# Mutating a nanobody against the Kremen protein 2 Kringle domain

Target, the Kringle domain of mouse Kremen protein 2: ECFQVNGADYRGHQNYTGPRGAGRPCLFWDQTQQHSYSSASDPQGRWGLGAHNFCRNPDGDVQPWCYVAETEEGIYWRYCDIPTC

Starting binder, a 123-residue nanobody (VHH): QVQLQESGGGLVQAGGSLRLSCTTSGRTSNIGPSSWFRQAPGEEREFVGAINWSGSRTDYADSVKGRFTISRDNAKNTFYLQMNSLKTEDTAVYYCAAHRPGSYYYRRDPDYWGQGTQVTVSS

Predicted structure:
């Protein structure tokens, strides 16, 4: 699947981040309450956050993204490599 | 081509505040996350903080959390570093930086760098 514009409408099932071969699995949106965006912050499903770990764009960024397990460097989110239409 | 230019550096007393600006020019559609780094004499350049394009997600080095705030105004192609409660340890050359959209790192390896602006915190 691909996205149009910035991917706010993306509802595909990609659940990993990063470039080919270096991706990391996304955390589930119903388990990210410590962050600004989780399924609890999208109760009407407006941004497609729910009990899944698919890449989404709830905040108007340039492309879909997800949270990841925090790395030693402190990285806690990454963009998803989803083709544009 | 993206160009970044810092402004607002200078001399400030400990406990004071200073606001840095970074103006971007060129192909601004090539910009995703934006960040600030600093380099003190004799040290490696270190991450200070970052902000995503929409401004809704920020990240800060532990040494500046609670004192520094990053914001942006995309209509002006500018992002900012508000530095409060400054300490002498904050003395450094501060660099703004930016990453291309789709960049997977925002704490390291920015795609574009500014020229740097000196911040000196006197006791």
């Amino acid at each position: 699947e691909c996205f149009q514009v910035n991917g706010a409408d993306y509802r595909g099932h990609q659940n990993y981040t990063g470039p080919r071969g270096a991706g990391r699995p996304c955390l589930f949106w119903d388990q990210t309450q410590q962050h600004s965006y989780s399924s609890a912050s999208d109760p009407q499903g407006r941004w497609g956050l729910g009990a899944h770990n698919f890449c989404r764009n709830p905040d108007g960024d340039v492309q879909p993204w997800c949270y990841v397990a925090e790395t030693e460097e402190g990285i806690y989110w990454r963009y998803c490599d989803i083709p544009t239409c | 081509q993206v160009q970044l230019q810092e402004s607002g550096g200078g001399l400030v007393q400990a406990g004071g505040s200073l606001r840095l600006s970074c103006t971007t020019s060129g192909r601004t559609s090539n910009i995703g996350p934006s960040s600030w780094f600093r380099q003190a004499p004799g040290e490696e350049r270190e991450f200070v903080g970052a902000i995503n394009w929409s401004g809704s997600r920020t990240d800060y080095a532990d040494s500046v959390k609670g004192r520094f705030t990053i914001s942006r105004d995309n209509a002006k192609n500018t992002f900012y570093l508000q530095m409060n409660s400054l300490k002498t340890e904050d003395t450094a050359v501060y660099y703004c930086a930016a990453h291309r959209p789709g960049s997977y790192y925002y704490r390291r390896d920015p795609d574009y760098w500014g020229q740097g602006t000196q911040v000196t915190v006197s006791s």

The site centered on target strands carrying Trp65, Tyr67, Trp77, Arg78 and Tyr79. Target loops added an acidic pair (Asp59 and Asp61), the adjacent Val62 and Gln63, a stretch from Glu73 to Tyr76, and a segment around Pro19.

Numbering is sequential along each chain and follows no antibody scheme. Structures and outcomes alike were computed, not measured, with each effect drawn from comparing predicted interfaces. Each variant was made from, and compared with, the best design so far (the incumbent).

## 1. P33T/R57M/Y104N

According to the prediction, P33T/R57M/Y104N made the binder no better or worse at holding the target. Neither the starting design nor this variant, with one mutation in each CDR, could be placed reliably on the target, so there were no contacts to interpret. The start remained the incumbent.

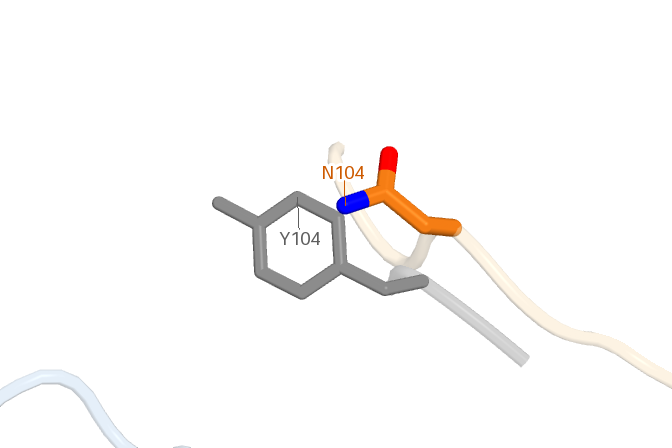
Y104N with the old binder laid onto the new pose, old side chain gray and new orange; target residues, blue in close-ups, are too distant to appear. Only one of the repeated predictions is pictured each time, with dashes for its possible hydrogen bonds; the text counts only contacts that most of the models share.

## 2. P33T/P101S/Y104N

With P33T/P101S/Y104N engineered in, the target was predicted to find the binder a tighter partner, and this became the incumbent. A defined pose appeared, in which CDR3 Asn104 lay against target Arg78 and hydrogen-bonded to the backbone of target Tyr79. CDR1 Thr33 grazed that same tyrosine, while CDR3 Ser101 brushed target Val62 and Gln63.

Replacing proline frees the backbone and restores an amide hydrogen, which may have helped the loops settle. Variant 1 shared two of these mutations, so the difference lay in adding P101S, keeping binder Arg57, or both.

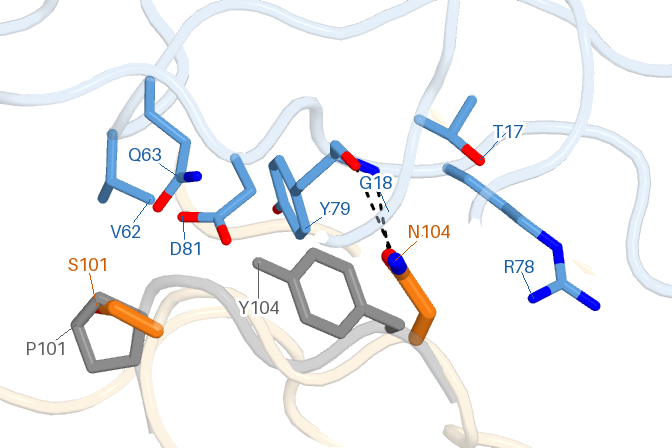
Y104N and P101S, with target residues including Val62, Gln63, Arg78 and Tyr79.

## 3. G102D/R108E

Predicted binding went up slightly with G102D/R108E, and both CDR3 mutations were carried forward. Binder Gly102 had skimmed target Gln63 and Tyr79, and binder Arg108 had formed a salt bridge with target Glu73. Neither replacement made a lasting contact, so the benefit may have been indirect.

Elsewhere, binder Ser101 gained a hydrogen bond to target Gln63, the binder's Gly32 backbone gained one to target Tyr79, and binder Arg57 met target Tyr37. In exchange, binder Thr58 lost its backbone bond to target Tyr76, and binder Tyr106 left target Ile75.

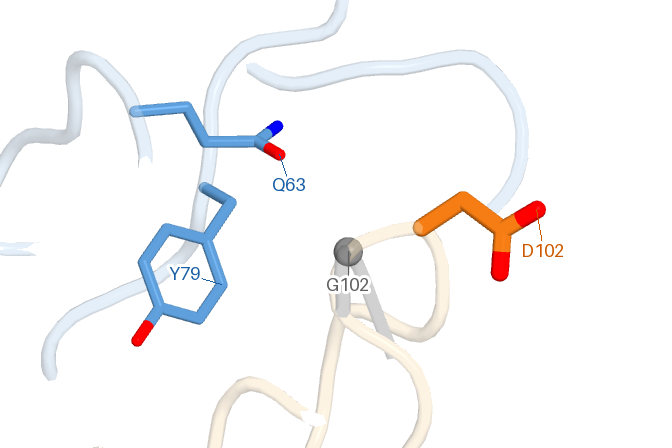
G102D, with target Gln63 and Tyr79.

## 4. W53L/D59V

In the computational screen, W53L/D59V was predicted to weaken binding greatly. In the incumbent's CDR2, Trp53 had rested on target Val62, and binder Asp59 on target Trp77. The variant had no dependable pose and was dropped. Losing the broad indole ring may have mattered, but the two mutations could not be judged separately.

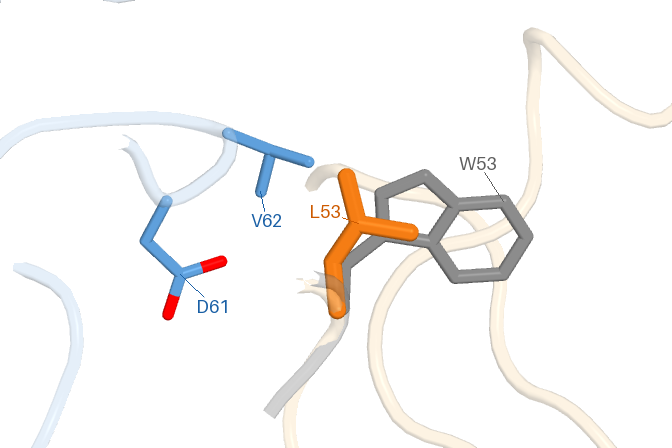
W53L, with target Asp61 and Val62.

## 5. N52Y/S54Q

The prediction had N52Y/S54Q making the binder far worse at holding the target. CDR2 Asn52 had hydrogen-bonded to target Asp61 and contacted target Trp77, while binder Ser54 sat at the edge of the acidic loop. No convincing pose survived, possibly because that loop accommodates short polar side chains more easily than bulky ones. Neither mutation was kept.

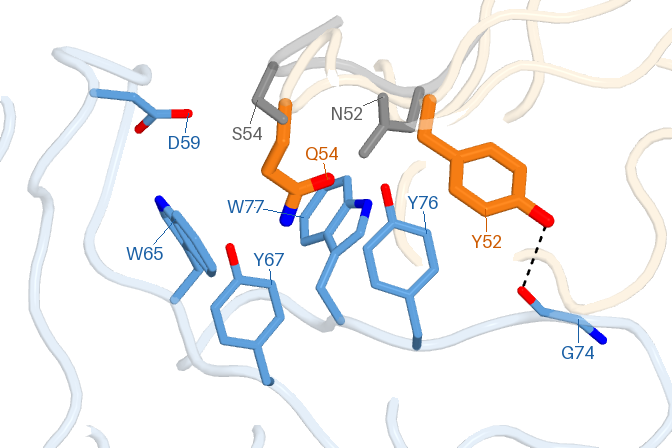
N52Y and S54Q, the old binder laid onto the new pose, with target residues including Asp59, Trp65, Tyr67 and Trp77.

## 6. A50L/N104Y/Y105W

Given A50L/N104Y/Y105W, the target was expected to find the binder an essentially unchanged partner, so the incumbent stood. CDR2 position 50 only brushed target Trp77 with either side chain. In CDR3, Tyr104 left target Arg78 for Gly18, Pro19 and a hydrogen bond to Asp81. Binder Trp105 kept the old tyrosine's contact with target Arg78 but traded Glu70 and Tyr76 for Pro19. The pose shifted, and gains and losses apparently cancelled.

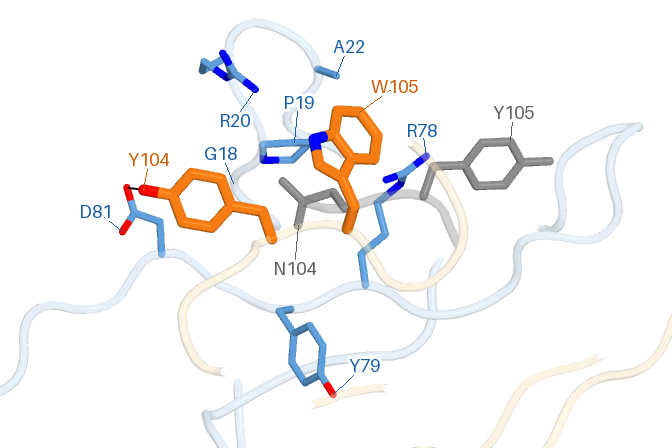
N104Y and Y105W, with target residues including Gly18, Pro19, Arg78 and Asp81.

## 7. R57M/S101P/N104S

Computed binding fell steeply with R57M/S101P/N104S, and the variant, lacking a reliable pose, was discarded. CDR2 Arg57 had lain against target Tyr37, Trp65 and Trp77 while forming salt bridges with target Asp59 and Asp61. Aromatic rings beside carboxylates make a natural home for a long cationic side chain.

Methionine gave up that charge. However, the binder also lost the Ser101 hydroxyl near target Gln63 and the Asn104 side chain on target Arg78, so no single mutation could be blamed.

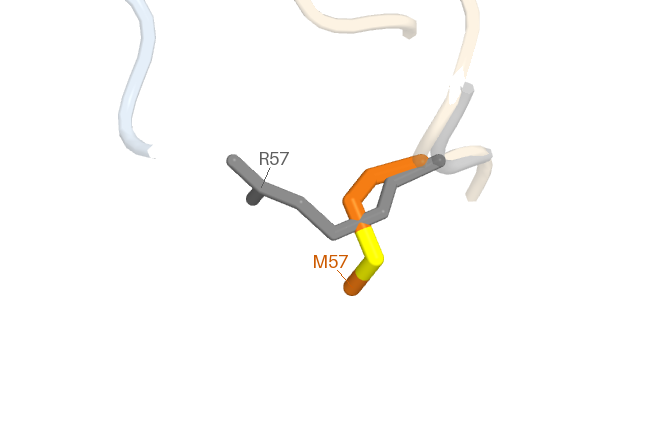
R57M, the old binder laid onto the new pose, with no target residue near enough to draw.

## 8. D102K/N104L

D102K/N104L was predicted to leave binding about the same, and it was not adopted. The binder nevertheless took a different pose. Where binder Asp102 had had no stable partner, Lys102 lay among target Tyr37, Trp65, Tyr67 and Trp77 and formed salt bridges with target Asp59 and Asp61. Binder position 104, now leucine, moved from target Arg78 to Ser36 and Tyr37.

Lysine had thus found the pocket used by the incumbent's Arg57. Filling it with another cation may explain the lack of net gain.

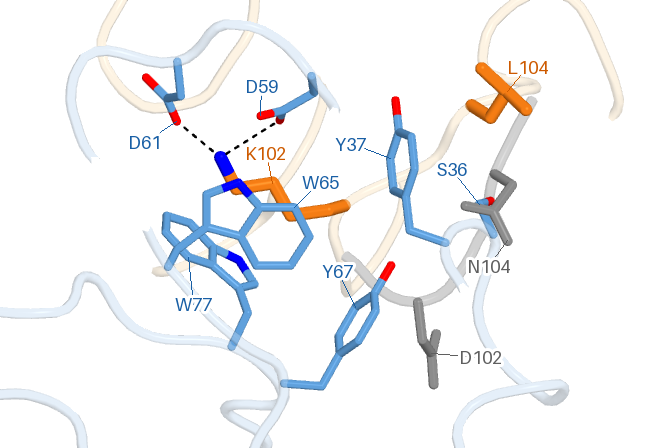
D102K and N104L, the old binder laid onto the new pose, with target residues including Tyr37, Asp59, Asp61, Trp65 and Trp77.

## 9. R57I/R107W

According to the prediction, R57I/R107W left the binder much worse at holding the target, with no trustworthy pose. Isoleucine could not reproduce the salt bridges of binder Arg57, and tryptophan replaced CDR3 Arg107, which had leaned on and hydrogen-bonded to target Tyr76. Either loss could have contributed, and the incumbent stayed.

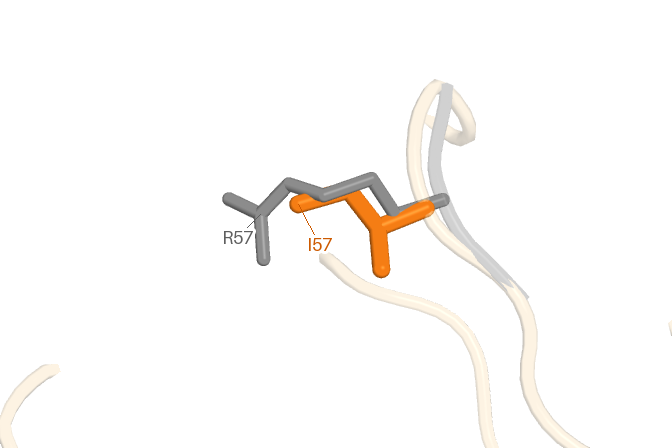
R57I, the old binder laid onto the new pose, with no target residue in drawing range.

## 10. R57S/Y106D

With R57S/Y106D built in, the target was predicted to find the binder a far looser partner. Serine lacked the reach and charge of binder Arg57, while aspartate put a charge where CDR3 Tyr106 had nestled against target Tyr76 and Trp77. Both plausibly cost contact with the target's aromatic rings. The pose became uncertain, and the variant was set aside.

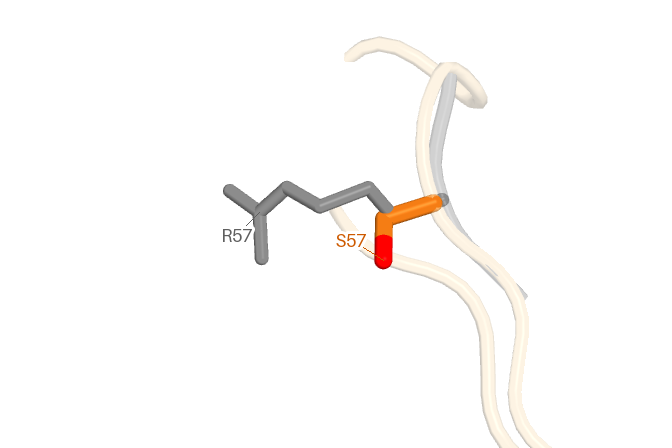
R57S, the old binder laid onto the new pose, with no target residue close enough to show.

## 11. R57M/N104Y

Modelled binding dropped sharply with R57M/N104Y, and the incumbent held. The pair replaced binder Arg57 in the pocket and Asn104 on target Arg78, leaving no credible pose. Tyr104 had been tolerated in variant 6, albeit with other mutations, so suspicion fell mainly on losing arginine in this background.

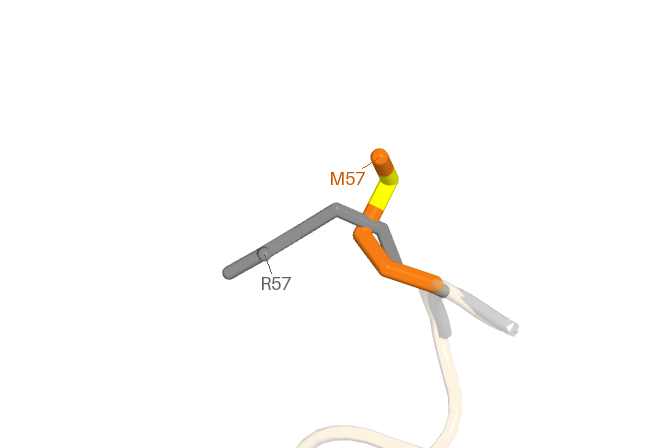
R57M, the old binder laid onto the new pose, with the target too distant to draw.

## 12. I31S/R57S

In the screen, I31S/R57S was predicted to weaken binding severely and was rejected. CDR1 Ile31 had only skimmed target Val62, whereas binder Arg57 had been well engaged in the pocket. Shortening the arginine was therefore the likelier reason that no clear pose remained, although it was not tested alone.

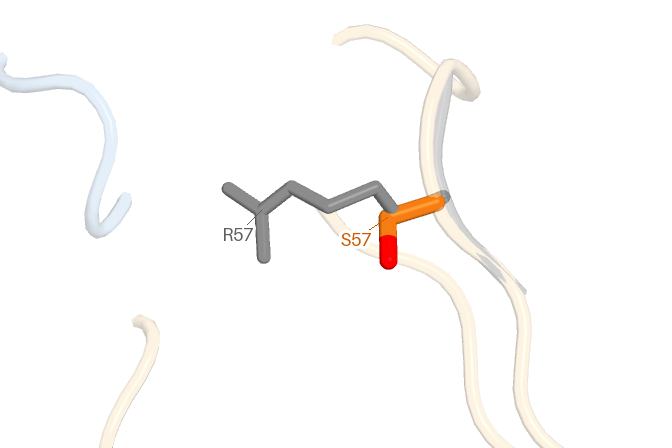
R57S, the old binder laid onto the new pose, without any target residue near enough to appear.

## 13. W53M/S101E

By the prediction, W53M/S101E made the binder worse at holding the target, and it was not kept. Binder Met53 made only glancing contact with target Val62, where tryptophan had sat firmly. Binder Glu101 lost the serine's hydrogen bond to target Gln63, and binder Arg100 came close to the like-charged target Arg20. These costs seemingly outweighed gains such as a hydrogen bond from binder Ser56 to the backbone of target Asp59.

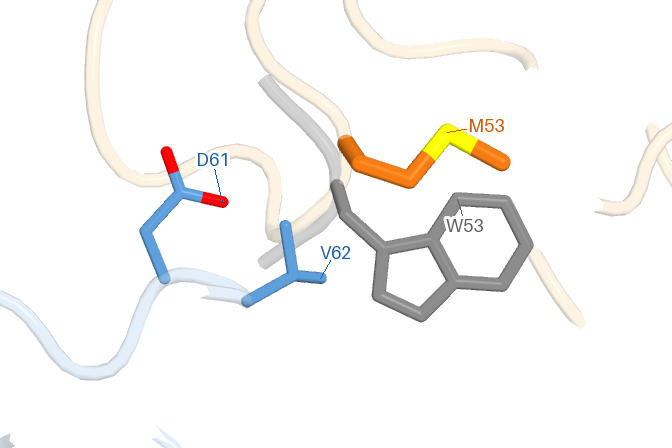
W53M, with target Asp61 and Val62.

## 14. R57M/D59V

With R57M/D59V engineered in, the target was predicted to find the binder a far tighter partner, and this became the incumbent. The pose shifted. Binder Met57 gave up the arginine's salt bridges and lay against target Trp65, Tyr67, Tyr76 and Trp77. Binder Val59 kept the aspartate's contact with target Trp77 and added Gly74 and Ile75. Framework Phe47 also reached target Glu73 and Ile75.

Each mutation had appeared in much poorer variants with other partners, which suggested that they cooperated here. Removing the binder's charge at 59 may have allowed a continuous nonpolar patch, in a pose that suited methionine.

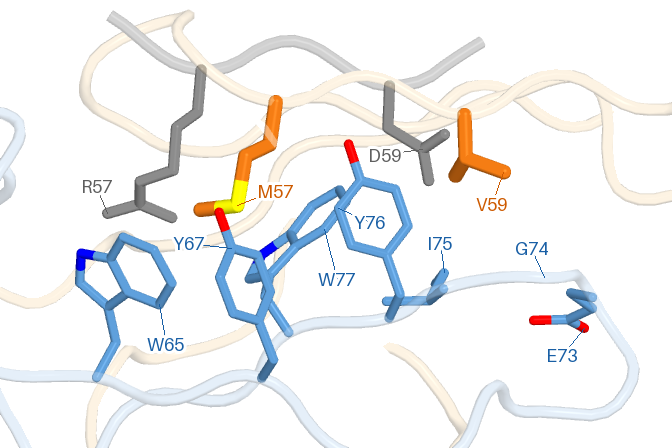
R57M and D59V, with target Trp65, Tyr67 and Glu73 through Trp77.

## 15. G32L/I51L

Predicted binding went down a long way with G32L/I51L, and the incumbent was retained. CDR1 Gly32 had lightly touched target Tyr79, as CDR2 Ile51 had target Trp77. Such faint contacts did not explain why the pose became unreliable, though altered loop shape was one possibility.

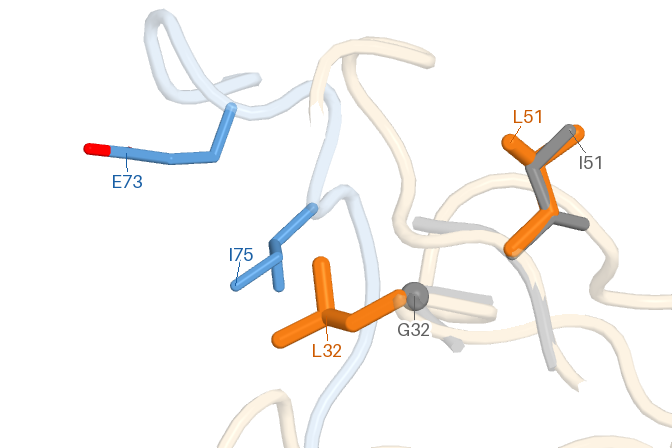
G32L and I51L, the old binder laid onto the new pose, with target Glu73 and Ile75.

## 16. G32L/R107W

G32L/R107W was predicted to weaken binding greatly and was dropped. Both binder positions had been peripheral, and both gained contact: Leu32 with target Val62, Gln63 and Tyr79, and Trp107 with target Ile75 and Trp77.

However, hydrogen bonds from binder Thr33 to target Trp77 and from binder Ser101 to target Gln63 disappeared, and binder Glu108 approached the like-charged target Glu73. The added bulk probably displaced better interactions.

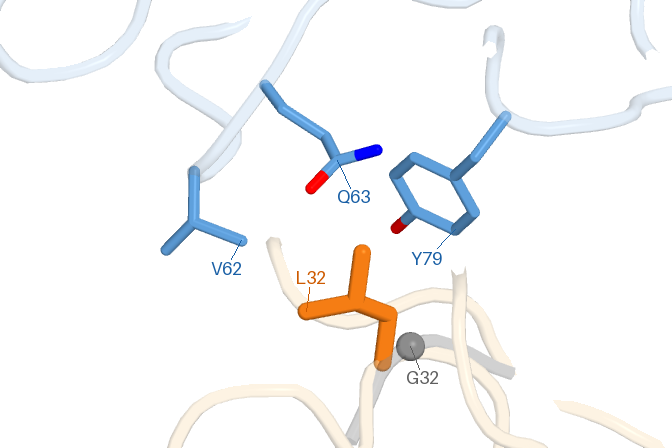
G32L, with target Val62, Gln63 and Tyr79.

## 17. M57R/S101L/N104S

According to the prediction, M57R/S101L/N104S left the binder about as good at holding the target, so the incumbent stayed. Binder Arg57 recovered its salt bridges to target Asp59 and Asp61, while binder Asn52 and Ser54 lost their hydrogen bonds to that same Asp59. Binder Leu101 exchanged hydrogen bonding for packing against target Val62, Gln63 and Tyr79, and binder Ser104 scarcely reached target Arg78 and Tyr79. These trades appeared to balance.

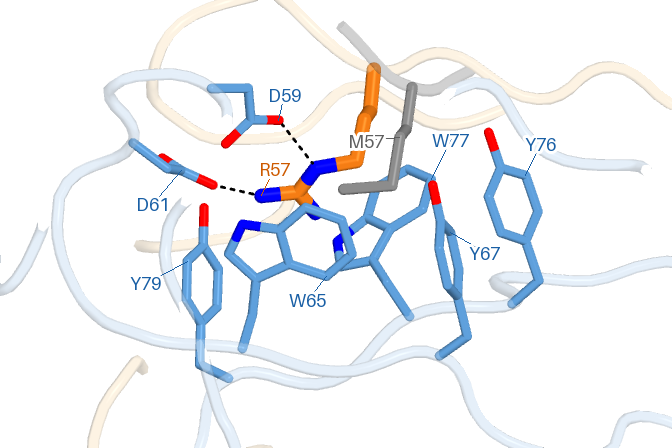
M57R, with target residues including Asp59, Asp61, Trp65 and Trp77.

## The best design and what the target wants

The best design was variant 14: QVQLQESGGGLVQAGGSLRLSCTTSGRTSNIGTSSWFRQAPGEEREFVGAINWSGSMTVYADSVKGRFTISRDNAKNTFYLQMNSLKTEDTAVYYCAAHRSDSNYYREDPDYWGQGTQVTVSS

It carried P33T/R57M/D59V/P101S/G102D/Y104N/R108E and was predicted to bind far better than the start, with a confidently modelled interface.

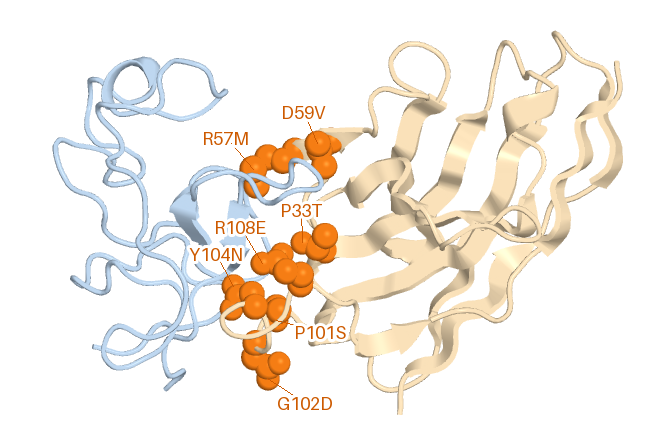
The whole final complex, target pale blue and binder pale orange, with side chains that differ from the start as orange spheres.

The predictions favored a CDR2 that covered the target's aromatic surface around Trp77, with a long side chain at binder position 57 and nonpolar valine at 59. Methionine suited 57 when paired with that valine, and arginine remained compatible. Short polar binder residues Asn52, Ser54 and Ser56 hydrogen-bonded to the target's acidic loop, while binder Trp53 covered target Asp61 and Val62.

Around that core, the favored design set binder Thr33 against target Trp77 and binder Phe47 against target Ile75. In CDR3, Ser101 bonded to target Gln63, Asn104 engaged target Arg78 and Tyr79, Tyr105 covered the target's Pro19 loop, and Glu108 paired with target Arg24 and Arg78. Positions 101, 104 and 105 accepted other side chains in some combinations.

The predictions disfavored binder variants with leucine at 32, bulk at 52 and 54, a smaller residue at 53, proline or glutamate at 101, aspartate at 106 or tryptophan at 107. They also disfavored removing Arg57 while the binder still carried Asp59. All of these mutations came in combinations, so the warnings apply most firmly to the combinations tried.